Designing a nanobody against a Microbacteriaceae nucleotidyltransferase

The target was a nucleotidyltransferase from Microbacteriaceae, or possibly one domain of it. The site lay across several beta strands and their adjoining loops, a surface with aromatic, aliphatic and charged side chains. All structures and binding changes here came from a structure prediction model's assessment of each variant, and none was measured.

Target sequence: MSISYTAEAVTLWVDDDVPSRMVWNGRRWRVSDMPTPLEDLAWSRVTHPPMIRGWRFQATNELGVSFVFDVIWSVSDREWSLVRVYD

Starting nanobody: EVQLVESGGGQVETGGSLRLSCQASGSTDSILIYAWFRQRPGKEREFVATIKRSSGRTTYGSSVKGRFTISRDNAKSTVYLQMNSLKPEDTAVYYCYAMYLGGESWGQGTQVTVSS

Numbering runs sequentially along each chain, not by an antibody scheme. At the start, the nanobody's CDR1 loop rested on target V65 and F67, CDR2 reached target D87, and CDR3 met target N25, R27 and W29. Every replacement below was made in the nanobody, on the best design so far, called the current lead.

Candidate 1. I33G and L101I were tried together. I33 in CDR1 had rested against target V65 and F67, while L101 in CDR3 grazed target S4, Y5 and W24. The pair was predicted to bind worse, and no reliable pose emerged. Glycine's lack of a side chain may have left a hydrophobic patch uncovered, though the two effects could not be separated.

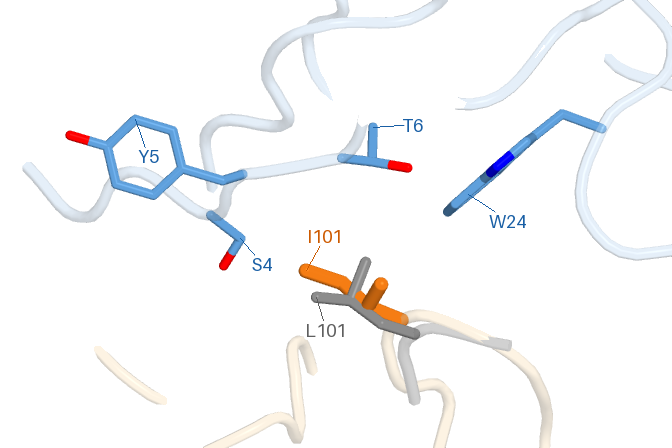
L101I beside target S4, Y5, T6 and W24, with the old side chain gray, the new one orange and target residues blue. Here and below, any dashes link polar atoms that lie close in one sampled model; the text counts only contacts that most of the models share.

Candidate 2. R57Y changed a CDR2 arginine that hydrogen-bonded to the backbone of target D87. Predicted binding was about the same, so the starting design remained the current lead. Tyrosine held no steady contact, while nanobody L101 settled against target S4. The arginine's bond seemed dispensable.

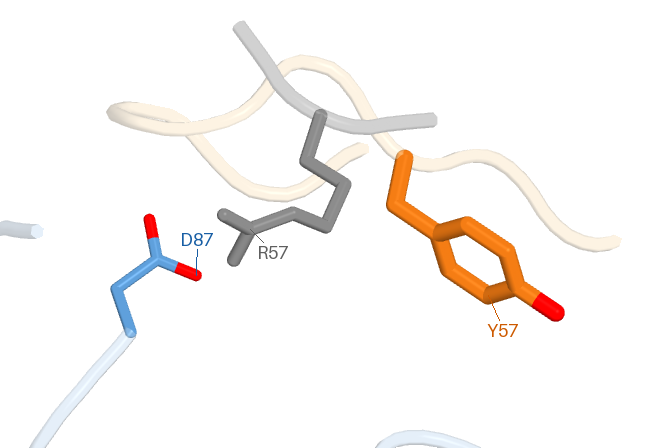
R57Y near target D87.

Candidate 3. S55R was paired with L101V. S55 in CDR2 had hydrogen-bonded to target D87, and L101 had only brushed the target. The predicted effect was neutral, and neither was kept. R55 lay against D87 and V101 against target T6, while nanobody F47, T50 and K52 gained contacts with target L63 or V65. More contacts did not amount to an advantage.

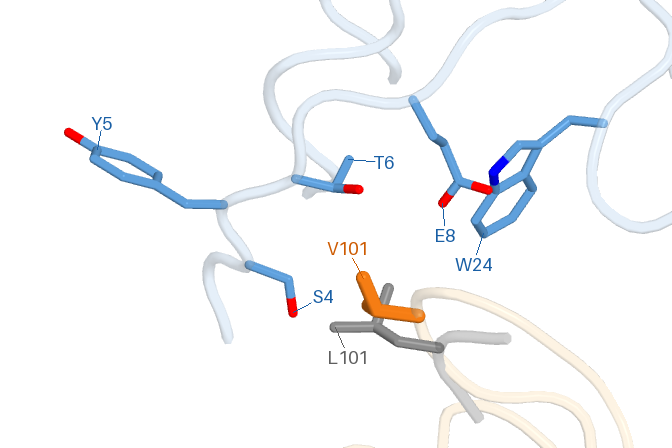
L101V among target S4, Y5, T6, E8 and W24.

Candidate 4. K52N replaced a CDR2 lysine that lay against target D87. This candidate was a poorer predicted binder and could not be placed with confidence. Shorter and uncharged, asparagine probably made a weaker partner for the acidic residue.

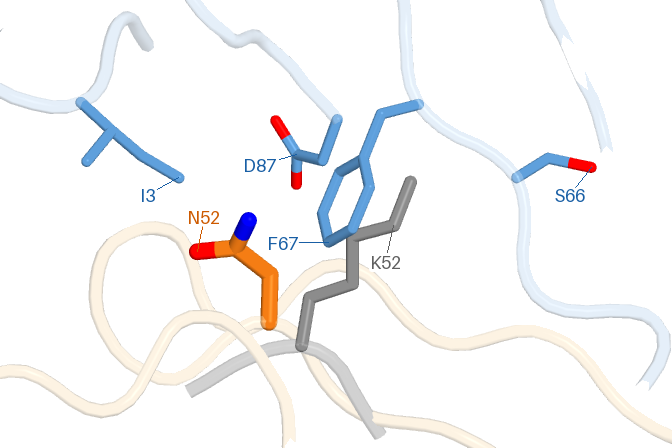
K52N with target I3, S66, F67 and D87.

Candidate 5. L32G removed a CDR1 side chain that leaned on target F67. The predicted effect was strongly negative, with no dependable pose. Losing hydrophobic cover over the aromatic ring was a likely cause, and glycine may also have loosened the loop.

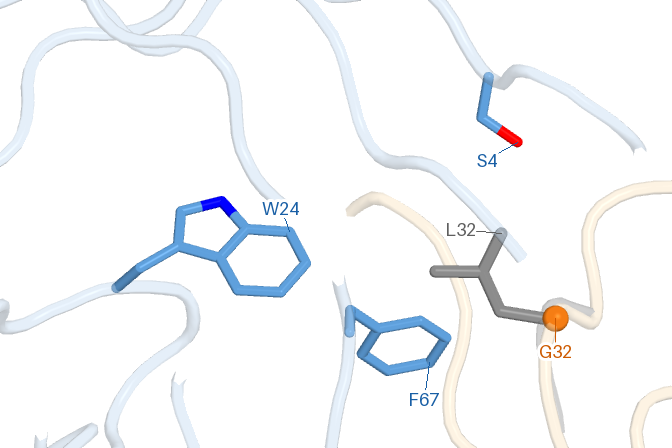
L32G, overlaid on the lead's pose, near target S4, W24 and F67.

Candidate 6. I33F put an aromatic ring where isoleucine had touched target V65 and F67. It was predicted to bind better and became the current lead. F33 kept both contacts and added target L63. Nanobody F47 and T50 also met L63, and K52 met V65, although K52's packing against target D87 and a hydrogen bond from S55 to it were lost. The larger ring probably covered the hydrophobic patch more fully.

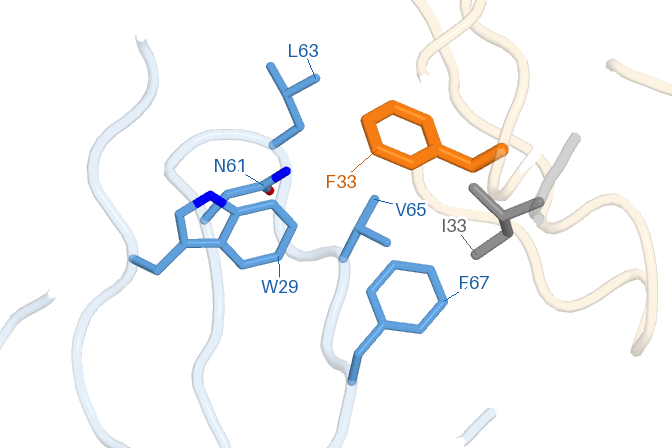
I33F with target W29, N61, L63, V65 and F67.

Candidate 7. M99I and Y100N altered neighbors in CDR3. M99 had nestled against target W24, R27 and W29, and Y100 had formed a backbone hydrogen bond with target N25. The combination was computed to be highly unfavorable and gave no trustworthy pose. Isoleucine branches close to the backbone and may have fitted badly, or losing the tyrosine ring may have unsettled the loop.

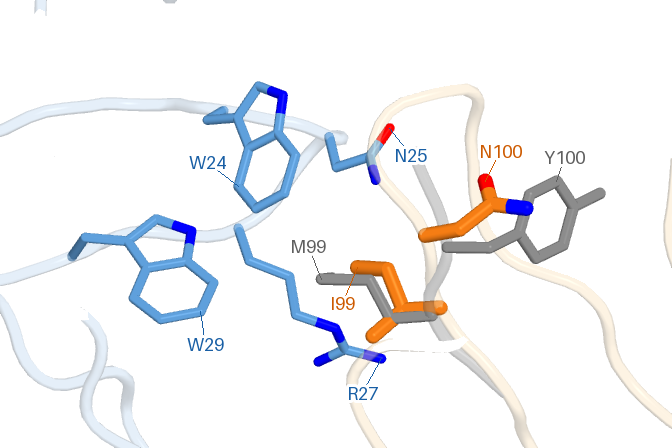
M99I and Y100N, overlaid on the lead's pose, beside target W24, N25, R27 and W29.

Candidate 8. G103L added a side chain to a CDR3 residue that made a backbone hydrogen bond with target N25. Predicted binding was essentially unchanged, and the current lead stood. L103 made the same bond and nothing more, suggesting that this position contributed through its main chain.

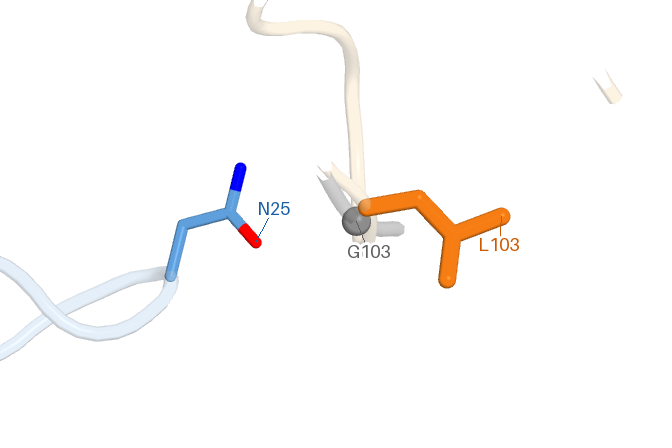
G103L next to target N25.

Candidate 9. L32F enlarged the leucine that now touched both W24 and F67 on the target. The result was a poorer predicted binder. F32 kept those contacts and added target S4 and V85, and nanobody S55 regained a hydrogen bond to target D87, but L101 lost its hold on S4. The ring may have competed with L101 for space, although the contacts did not clearly explain the decline.

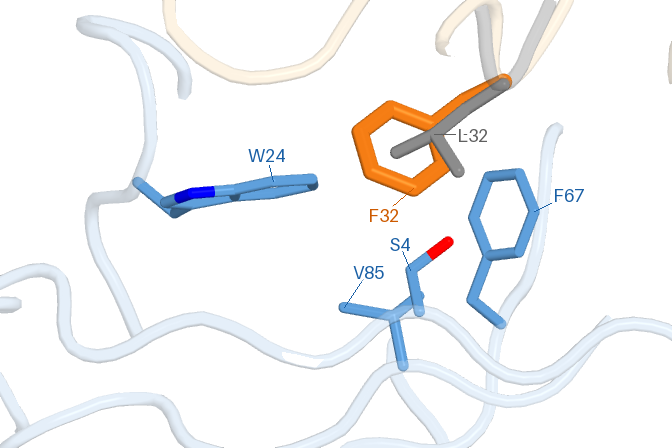
L32F among target S4, W24, F67 and V85.

Candidate 10. L32Y came with L101K. L32 had contacted target W24 and F67, and L101 target S4 and T6. The predicted effect was about neutral, so both leucines stayed. Y32 touched the same four residues as F32 had, while K101 lay against T6 and hydrogen-bonded to the backbone of target Y5. Nanobody S54 and S55 picked up contacts with target D87. Gains and losses may have canceled.

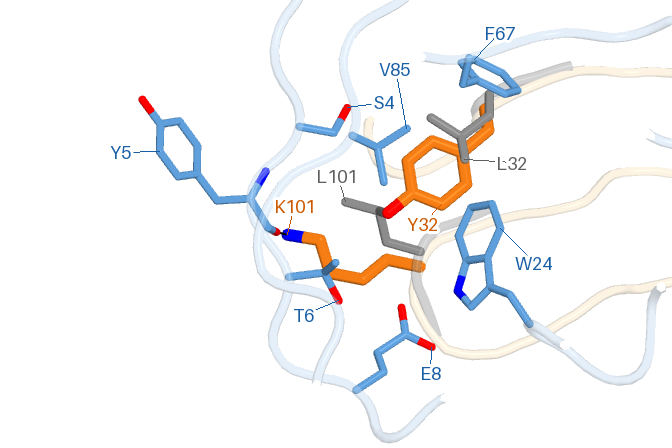
L32Y and L101K with target S4, Y5, T6, E8, W24, F67 and V85.

Candidate 11. K52D was combined with Y97A. In the current lead's model, K52 lay across target V65 and F67, hydrogen-bonded to the backbone of S66 and formed a salt bridge with D87. Y97 in CDR3 only skimmed target R27. The pair was predicted to bind far worse, without a credible pose. Placing a negative charge near D87 was a plausible cause, consistent with K52N, but the lost tyrosine could also have mattered.

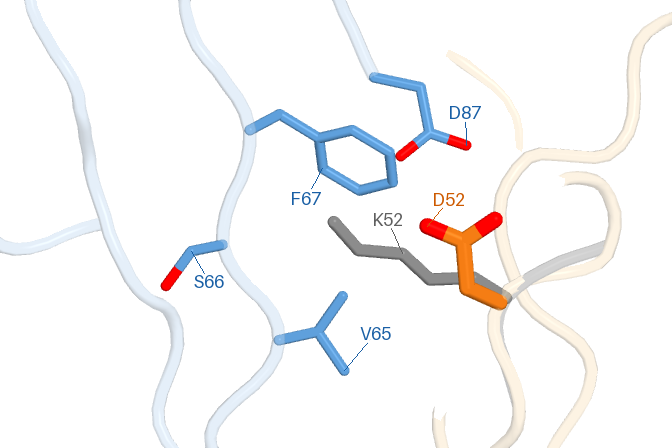
K52D, overlaid on the lead's pose, near target V65, S66, F67 and D87.

Candidate 12. S55G was joined by L101I. S55 had made only glancing contact with target D87, and L101 had rested on target S4 and T6. This was a better predicted binder, and both replacements entered the current lead. G55 had no steady contact, while I101 touched S4 and W24. Isoleucine may have suited the tryptophan's surface, or glycine may have eased the CDR2 turn. L101I had also appeared in candidate 1, which made I33G the likelier source of that decline.

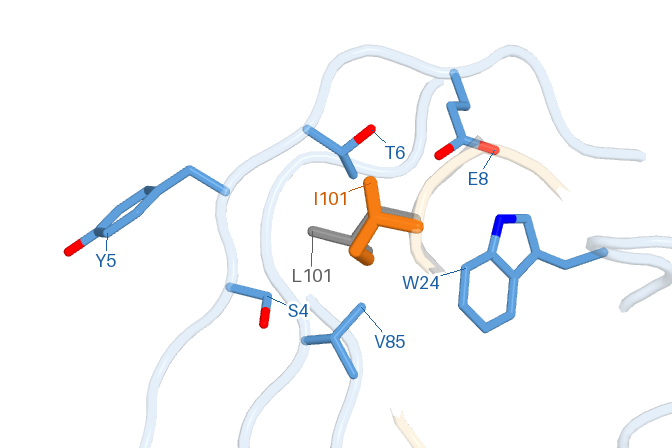
L101I beside target S4, Y5, T6, E8, W24 and V85.

Candidate 13. F33A trimmed the ring that spanned target L63, V65 and F67 to a methyl group. The replacement was computed to be strongly unfavorable, and no convincing pose remained. Together with the earlier glycine and phenylalanine results, this suggested that position 33 needed hydrophobic bulk.

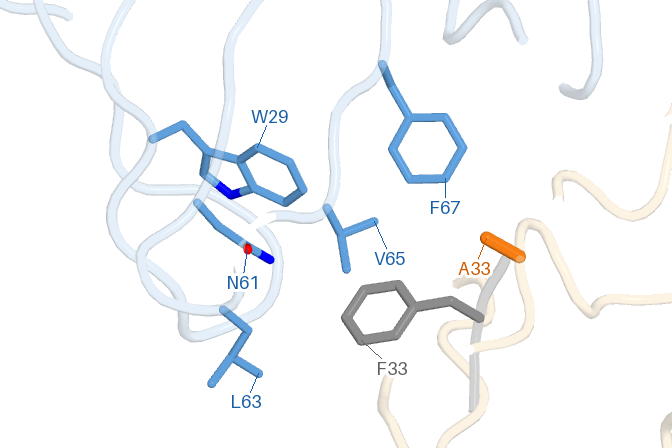
F33A with target W29, N61, L63, V65 and F67.

Candidate 14. M99L and E104Q both changed CDR3. M99 had been lying against target N25, R27 and W29, and E104 formed a salt bridge with R27. The predicted effect was positive, and the pair was carried into the current lead. L99 contacted W24, N25 and R27, while Q104 only brushed N25, G26 and R27. The salt bridge was apparently not essential. Leucine, which branches farther out than the isoleucine of candidate 7, may have fitted well, but neither replacement was tested alone.

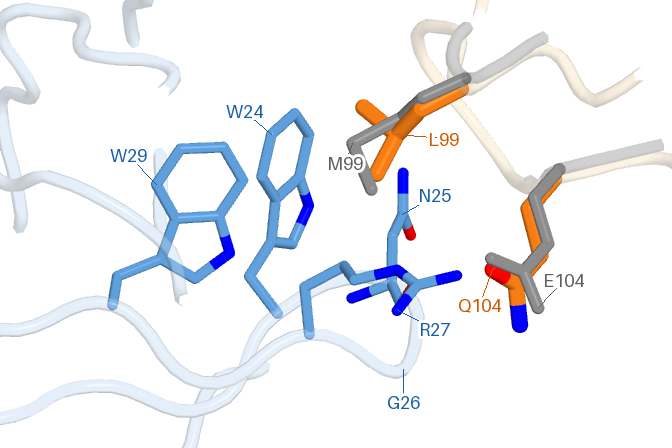
M99L and E104Q with target W24, N25, G26, R27 and W29.

Candidate 15. I101K put a charge where isoleucine now sat against target S4, W24 and V85. It was predicted to bind much worse. K101 scarcely reached Y5 and W24, and a new hydrogen bond from nanobody S54 to target D87 did not compensate. Lost hydrophobic packing was the likely cost. Lysine had been tolerated in candidate 10, but there it replaced leucine, and Y32 was present to cover S4, W24 and V85.

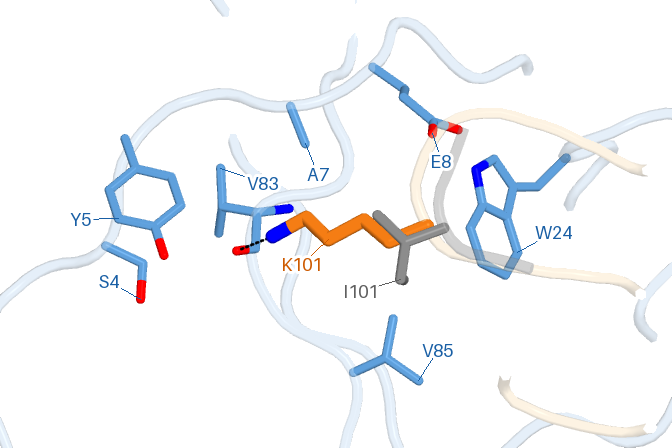
I101K among target S4, Y5, A7, E8, W24, V83 and V85.

Candidate 16. T50I was tested with G102K. T50 in CDR2 had rested on target L63 and V65, and G102 in CDR3 had lightly touched target E8 and N25. This was a far poorer predicted binder, with no reliable placement. Isoleucine may have crowded the patch, or the loop may have needed glycine's flexibility. The contacts could not settle which.

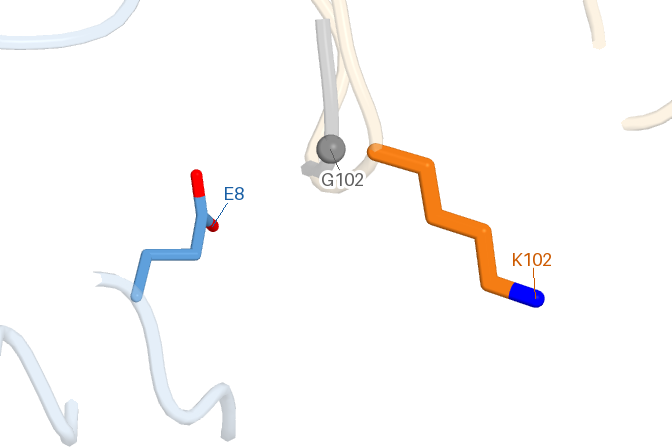
G102K, overlaid on the lead's pose, near target E8.

The best design overall was candidate 14, carrying I33F, S55G, M99L, L101I and E104Q. It was predicted to bind far better than the starting nanobody, with a confidently modelled interface.

Final nanobody: EVQLVESGGGQVETGGSLRLSCQASGSTDSILFYAWFRQRPGKEREFVATIKRSGGRTTYGSSVKGRFTISRDNAKSTVYLQMNSLKPEDTAVYYCYALYIGGQSWGQGTQVTVSS

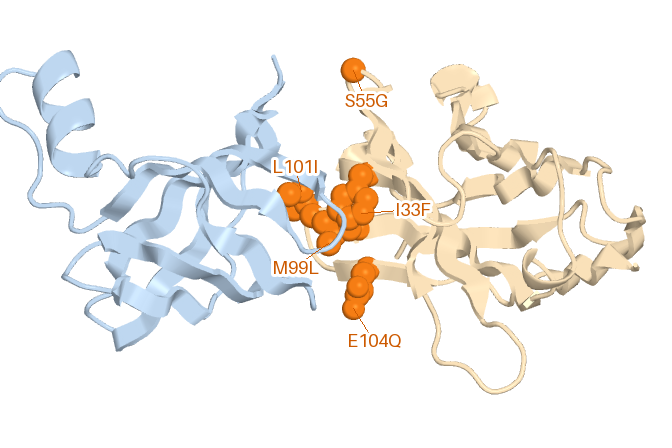
The final complex, with the target pale blue, the nanobody pale orange and side chains that differ from the start as orange spheres.

The predictions favored a binder that covered two hydrophobic areas of this target. Target L63, V65 and F67 suited a large ring at nanobody position 33, supported by F37, F47 and T50. Around target W24, the preferred side chains were aliphatic: leucine at 32, which also reached F67, and leucine at 99 and isoleucine at 101, though each of those two arrived with a second replacement.

Among polar contacts, the predictions favored lysine at 52, long enough to cross V65 and F67 and pair with target D87. The final model also had backbone hydrogen bonds from nanobody Y100 and G103 to target N25, and hydrogen bonds from Y97 to target R27 and from T59 to the backbone of target L63. The polar contacts of R57, S55 and E104 appeared expendable.

The predictions argued against tiny residues at 32 or 33, phenylalanine at 32, a short neutral or acidic residue at 52, and lysine at 101 on its own. They also disfavored the pairs M99I with Y100N and T50I with G102K, without revealing which member was responsible.